The target was a DUF6883 domain-containing protein from the Terrabacteria group.

Target sequence: MGRFKKIGGVSGTSGSPQLSIFNSEHDAKVKELESKLCFNSNELSYAESKMKIEVYLLNKNHPVGGSKAKFFIDHLGYSKDNPKQFFNAIYLAIDGKIPTKERDTAHGHVLEFHEKIKSISGKYYEANIVVSIQKDHGKLTYRIITAYPDKKGEK

Starting minibinder sequence: QMTRSERIRAERRQILKEILEAQEAALRGDPAATERLRRLARRALRLYNPAGSRKAIALIREIKAPVQ

The two are predicted to dock like this:
Amino acid sequence: MGRFKKIGGVSGTSGSPQLSIFNSEHDAKVKELESKLCFNSNELSYAESKMKIEVYLLNKNHPVGGSKAKFFIDHLGYSKDNPKQFFNAIYLAIDGKIPTKERDTAHGHVLEFHEKIKSISGKYYEANIVVSIQKDHGKLTYRIITAYPDKKGEK
Amino acid sequence: QMTRSERIRAERRQILKEILEAQEAALRGDPAATERLRRLARRALRLYNPAGSRKAIALIREIKAPVQ
Repeated sequence: MGRFKKIGGVSGTSGSPQLSIFNSEHDAKVKELESKLCFNSNELSYAESKMKIEVYLLNKNHPVGGSKAKFFIDHLGYSKDNPKQFFNAIYLAIDGKIPTKERDTAHGHVLEFHEKIKSISGKYYEANIVVSIQKDHGKLTYRIITAYPDKKGEK
Repeated sequence: QMTRSERIRAERRQILKEILEAQEAALRGDPAATERLRRLARRALRLYNPAGSRKAIALIREIKAPVQ
């Protein structure tokens, strides 16, 4: 038990027992604990998301979602002719992130993220988008159910 | 000015750090640390899972327990 006893912040390997060293150990432990809460985008299904992307999220003529689609098409350059590119942008945006909200619903488990997204050119849009994904009851994977710019929270 | 999501993430990290500090204080025999752990765990559960995420609940319960 001799290596864990410290007097005045001295260990066999450290000559500067500073508060920064102590805080660094806690920061590492916090990151370890948070990794258990991170979403892994390999749980996100393109096949289950494709329809929502094509007919809603990238459809400017959709009576409810047209303004959302206008943003992703006109400002970020995505097209419903290549829905996989949009899916991949979402996939990368939420991978390794901790959801800002989650809830159980009658239809499944929903996660919400507020993350930066890349445009088709690879540049980050300066504000967050809101992304919601759902694992339907009985399924093993999530699908995208909606996404839109976080307009009032962007400032 | 921080966005809402940035504030949430920062507060989550800070609460986890405070929980770890209180856990260490409890191991050193600080009589107030157990009550601090309970208060911090309640705040953490509200920040990580206001709707009751099982992963967040399990993690917070694991890290608030004193090391035996």

All structures and binding effects described here came from computation rather than measurement.

The binder mutant R4N + S5T + R12E + N49L lowered computed binding relative to the starting design, which remained the reference. It removed positive charge from helix 1 and added a hydrophobic side chain to helix 2. Neither design had a reliable placement on the target, so contacts could not explain the drop.

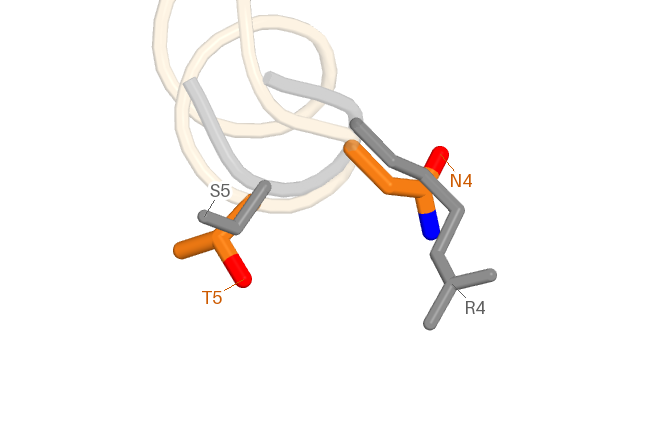
R4N + S5T, with the old binder overlaid on the new pose, old side chains in gray and new ones in orange; target residues, blue in the close-ups, were too distant to draw here. Each close-up shows one of several predicted models, with close polar atoms joined by dashes; only those that persist from model to model count as bonds in the text.

With K17L + E21A + Y48L + E62N, computed binding went down. Charged residues in helices 1 and 3 became neutral, and helix 2 lost an aromatic ring. The pose was still uncertain, and no single mutation could be blamed.

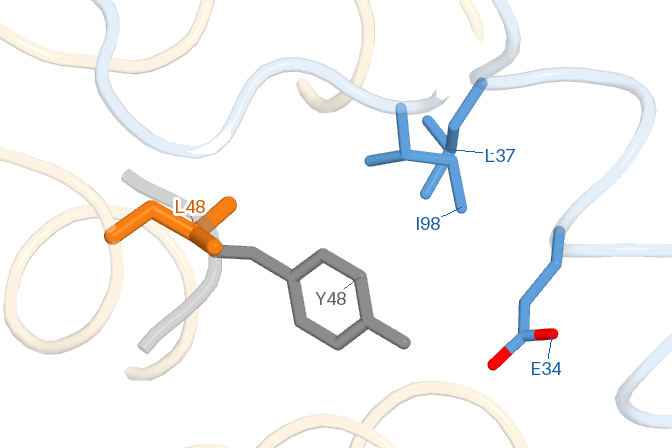
Y48L with target residues E34, L37 and I98.

A51R left computed binding about the same. A long, positively charged side chain at the end of helix 2 did not settle the binder into a dependable pose, and the reference stood.

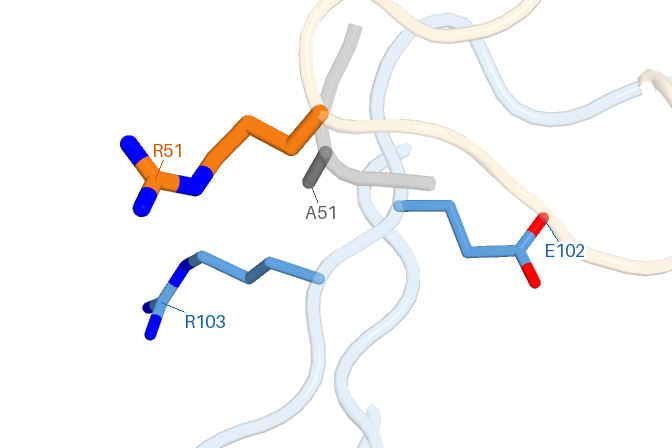
A51R with target residues E102 and R103.

Computed binding fell for R13E + A51G + K55H + L59P. Proline inside helix 3 and glycine in helix 2 may have destabilized the fold, but there were no trustworthy contacts to weigh this against the charge changes.

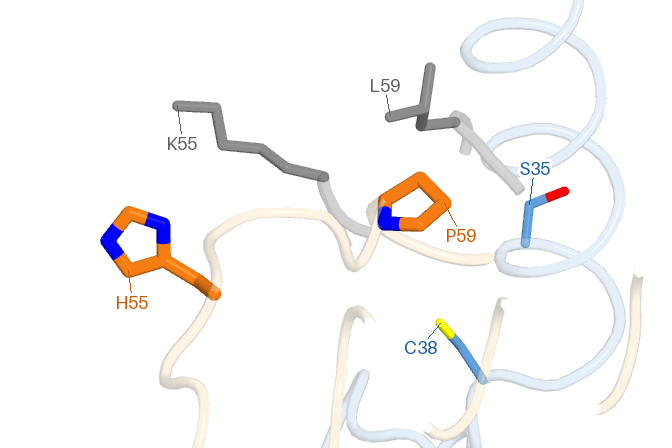
K55H + L59P with target residues S35 and C38, the old binder overlaid on the new pose.

P50A raised computed binding and became the reference. The binder now took a credible pose, although A50 itself made no lasting contact with the target. Proline lacks the backbone NH used in helical hydrogen bonds, so alanine may have helped indirectly by regularizing the end of helix 2.

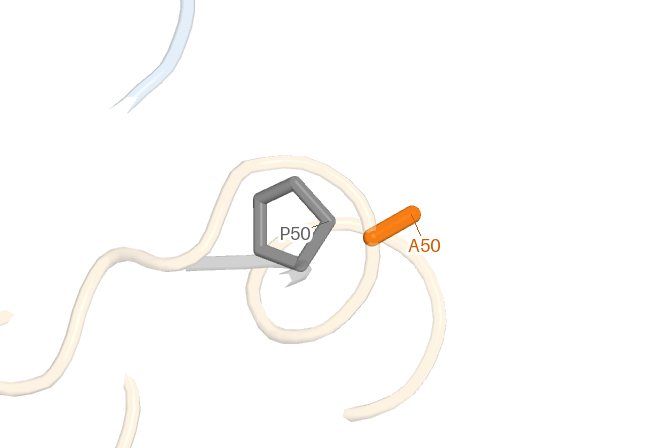
P50A, with no target residue near enough to draw.

I8N made little difference to computed binding and was not kept. Neither side chain at this helix 1 position engaged the target consistently. The pose shifted, letting binder T3 lie against target H114 and E115 and hydrogen-bond to the H114 backbone, with no net benefit.

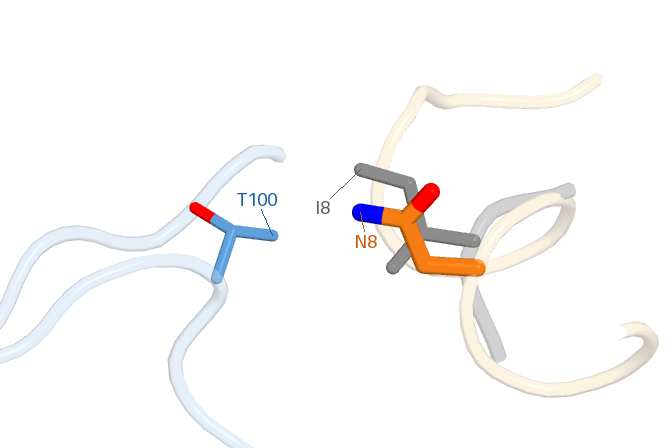
I8N with target residue T100.

Computed binding went up with K17F + L59I, and both mutations were carried forward. In helix 1, K17 had formed a salt bridge with target D27, whereas F17 rested against N23, H26 and V30 on a target helix. In helix 3, I59 kept the leucine's contact with target L33 and also reached K36. Binder R4 gained a salt bridge to target D150. Covering helical surface with an aromatic ring plausibly outweighed an exposed charge pair, though neither mutation was tested alone.

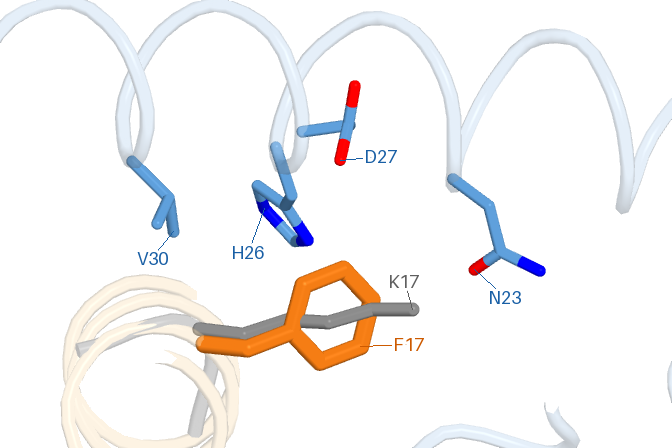
K17F with target residues N23, H26, D27 and V30.

Q23R sent computed binding down. This helix 1 position had no persistent target contact as either glutamine or arginine. Elsewhere, binder F17 traded target N23 for D27, and binder I63 met target L33, small rearrangements that did not clearly account for the loss.

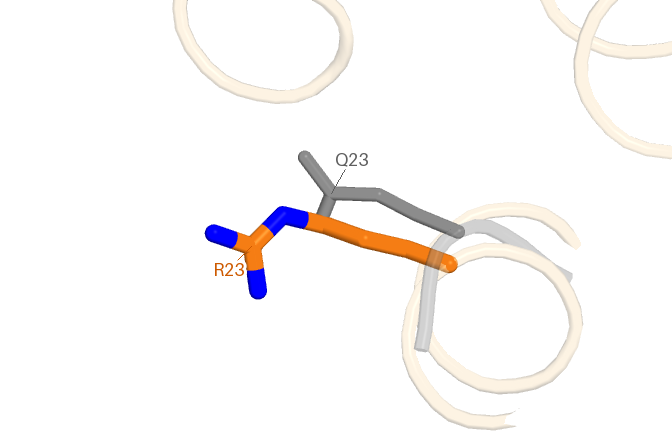
Q23R, with no target residue near enough to draw.

A56V brought computed binding down sharply. Both alanine and valine at this helix 3 position sat against target L37. The space probably suited only a small side chain, and beta-branched valine is also a poorer helix former. New polar contacts from binder R12, R13 and S53 to the target's P99 backbone, D27 and E102, respectively, did not compensate.

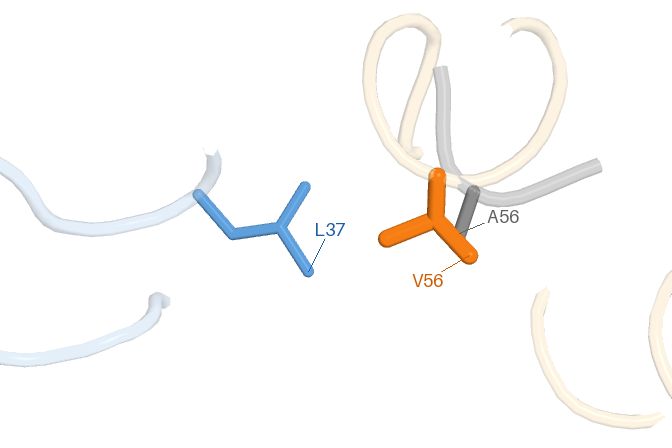
A56V with target residue L37.

For F17K + A25L + A41L + A51E, computed binding declined. Lysine recovered the salt bridge to target D27 but gave up the ring's packing against N23, H26 and V30. The new leucines made no regular target contact, and binder E51 preserved the backbone hydrogen bond to target E102. Binder R4 and E24 also lost their links to target D150 and H26, respectively. The result fitted a preference for phenylalanine at position 17 without isolating it.

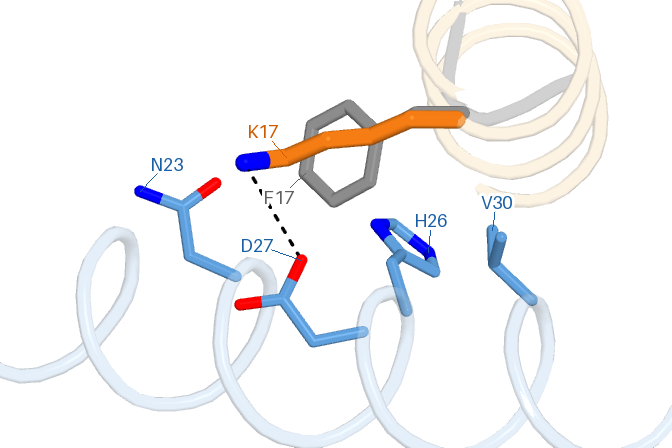
F17K with target residues N23, H26, D27 and V30.

I19M + L47F + Y48F + A51R produced a large rise in computed binding and became the reference. Position 19 in helix 1 and positions 47 and 48 in helix 2 had no sustained target contact before or after, while R51 made the same backbone hydrogen bond to target E102 as alanine had. The pose shifted, however, and binder R12 gained a salt bridge to target E34 and packing against I98. Binder R4, F17 and E24 let go of target D150, V30 and F22, respectively. The mutations may have reseated the binder by altering how its helices packed together, but none could be credited individually.

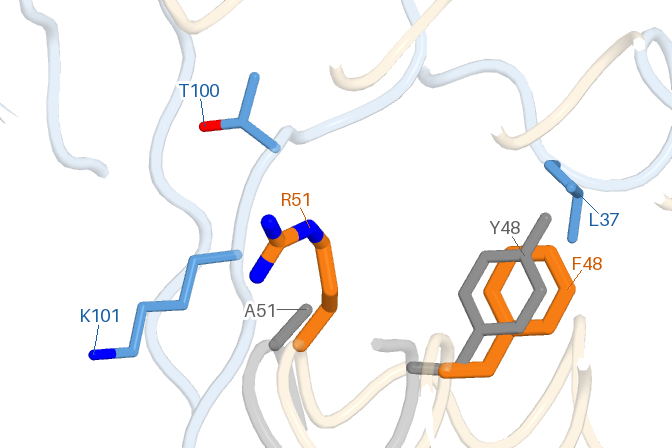
Y48F + A51R with target residues L37, T100 and K101.

Computed binding held about level with R4L + R9Q, so the reference stayed. Near the start of helix 1, R4 had lain against target H114, E154 and K155, hydrogen-bonding to H114 and the K155 backbone; leucine retained only the H114 packing. Q9 lost the arginine's salt bridge to target E115 and its hydrogen bond to the H114 backbone. Either these contacts were worth little, or new packing of binder R12 against target E34 and binder F17 against target D27 offset them.

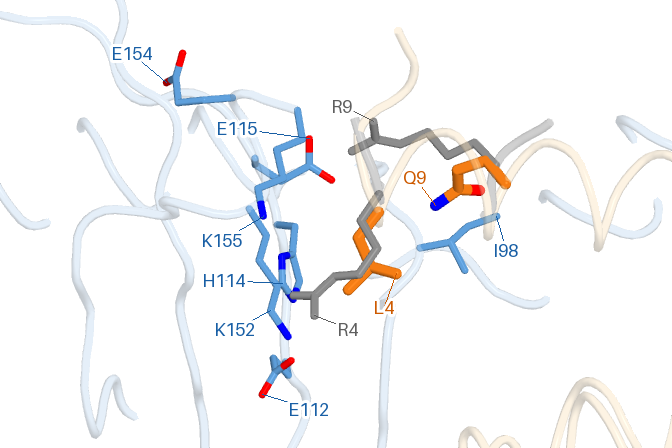
R4L + R9Q with target residues I98, E112, H114, E115, K152, E154 and K155.

R4M had no appreciable effect on computed binding. Methionine stayed against target H114 without the arginine's hydrogen bonds, and binder R9 lost its salt bridge to target E115. This suggested that the polar contacts here added little, perhaps because water could readily replace them.

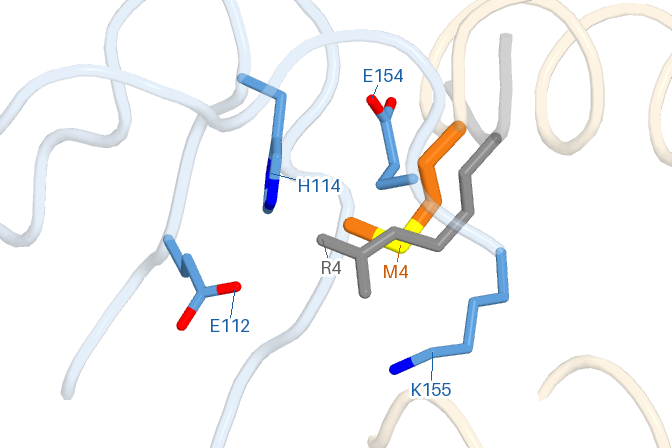
R4M with target residues E112, H114, E154 and K155.

R4L alone left computed binding essentially unchanged. Of the arginine's contacts, leucine again kept just the packing with target H114. In a shifted pose, binder L16 reached target L33 and binder R51 hydrogen-bonded to the target T100 backbone, while binder R9 lost its bridge to target E115. Since R4L fared alike with or without R9Q, arginine at position 9 appeared dispensable in this setting.

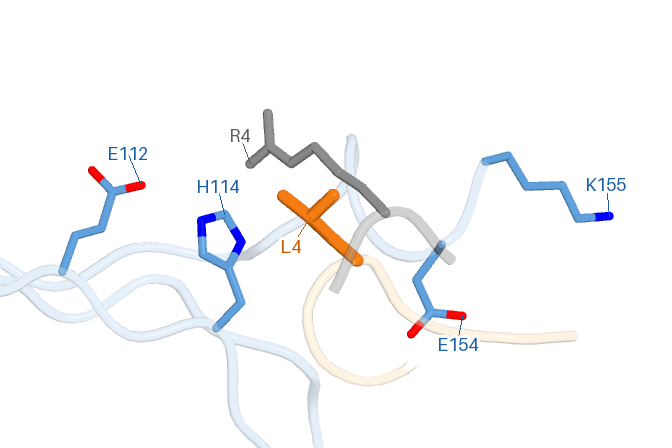
R4L with target residues E112, H114, E154 and K155.

When I8N was made on the current reference, computed binding hardly moved. I8 now lay against target T100, which the polar asparagine only grazed. As the pose adjusted, binder R4 reached T100 and binder S5 hydrogen-bonded to target E115, while the R4 hydrogen bond to target H114 and the R9 bridge to target E115 disappeared. This end of helix 1 seemed able to exchange contacts at little cost.

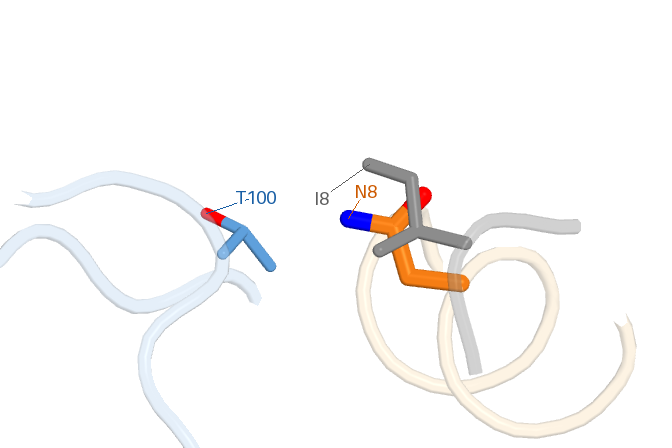
I8N with target residue T100.

E21R + G52S drove computed binding far down. In helix 1, E21 had leaned on target H26, which arginine scarcely reached. In the loop before helix 3, G52 had only brushed target E102, whereas serine packed against it and hydrogen-bonded to its backbone. The pose moved, with binder F17 leaving target N23 and binder E62 forming a salt bridge to target K36. A poorer fit around H26 or the loss of glycine's backbone freedom could have been responsible.

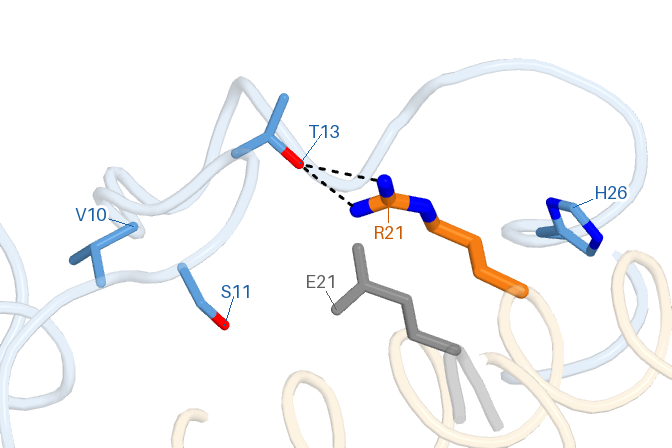
E21R with target residues V10, S11, T13 and H26.

Computed binding dropped steeply with R4M + F17V + E18D + S53Q, and the binder could no longer be placed reliably. In the reference, F17 had covered target V10, N23 and H26, while E18 only skimmed target K6 and loop residue S53 skimmed target L37 and E102. R4M had been tolerated alone, so losing the aromatic ring was a likely cause, although E18D and S53Q could also have contributed.

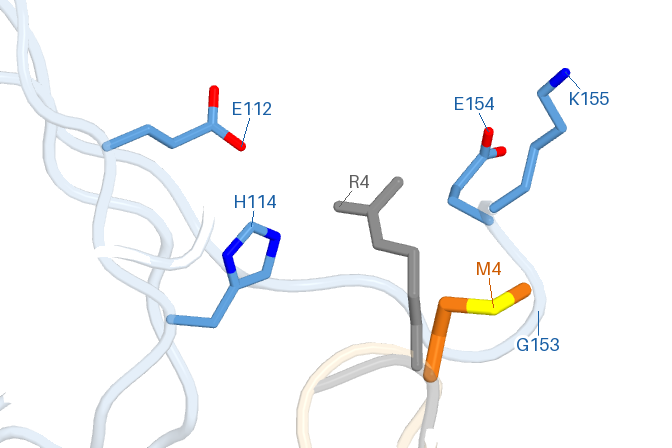
R4M with target residues E112, H114, G153, E154 and K155, the mutant overlaid on the earlier design's pose.

R4E kept computed binding near that of the reference and was not adopted. Glutamate replaced the arginine's hydrogen bonds and packing with glancing contact to target H114 and K152. The pose shifted, and binder R9 lost its bridge to target E115. Tolerance of even a charge reversal implied that position 4 contributed little.

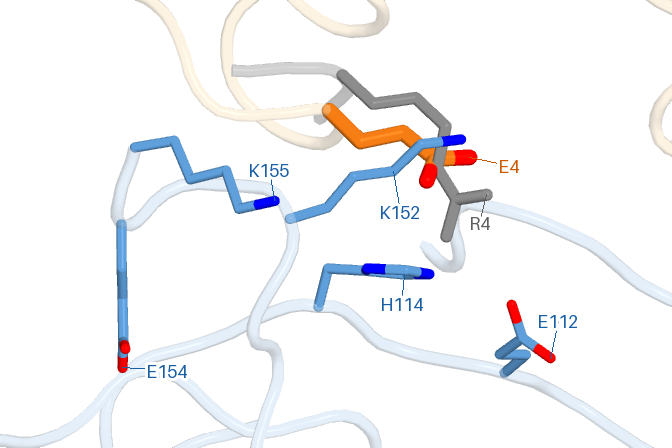
R4E with target residues E112, H114, K152, E154 and K155.

The best design overall carried K17F + I19M + L47F + Y48F + P50A + A51R + L59I. It had a confidently predicted interface, and its computed binding was far above that of the starting design.

Final sequence: QMTRSERIRAERRQILFEMLEAQEAALRGDPAATERLRRLARRALRFFNARGSRKAIAIIREIKAPVQ

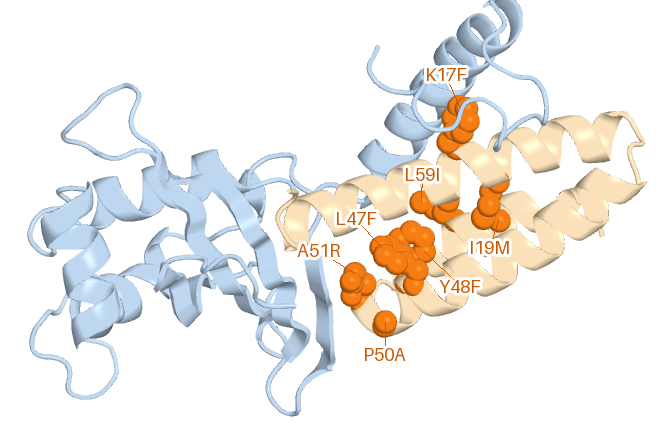
The whole final complex, with the target in pale blue, the binder in pale orange and side chains that differ from the start as orange spheres.

The predictions favored a binder that laid helices 1 and 3 along the target surface from N23 to L37. Binder position 17 appeared to need an aromatic ring against target V10, N23 and H26. Position 56 did far better with alanine than valine opposite target L37, and isoleucine at 59 suited target L33 and L37. Binder L16 and L20, never varied, added hydrophobic cover over target H26, K29, V30 and L33. Around this core, binder R12 and R13 paired with target E34, binder E21 and E24 met target H26, and binder R54 paired with target D104, although none was tested singly. Position 51 held target E102 through its backbone whether it was alanine, glutamate or arginine.

Away from direct contact, the predictions favored alanine over proline at binder position 50, and M19, F47 and F48 as a set with R51. Positions 4, 8 and 9 accepted the substitutions tried on the best design despite their modelled contacts. The clearest things to avoid were added bulk at 56 and arginine at 23. Combined mutants also argued, less directly, against removing the ring at 17, reversing the charge at 12, 13 or 21, replacing the loop glycine at 52, and putting proline in helix 3.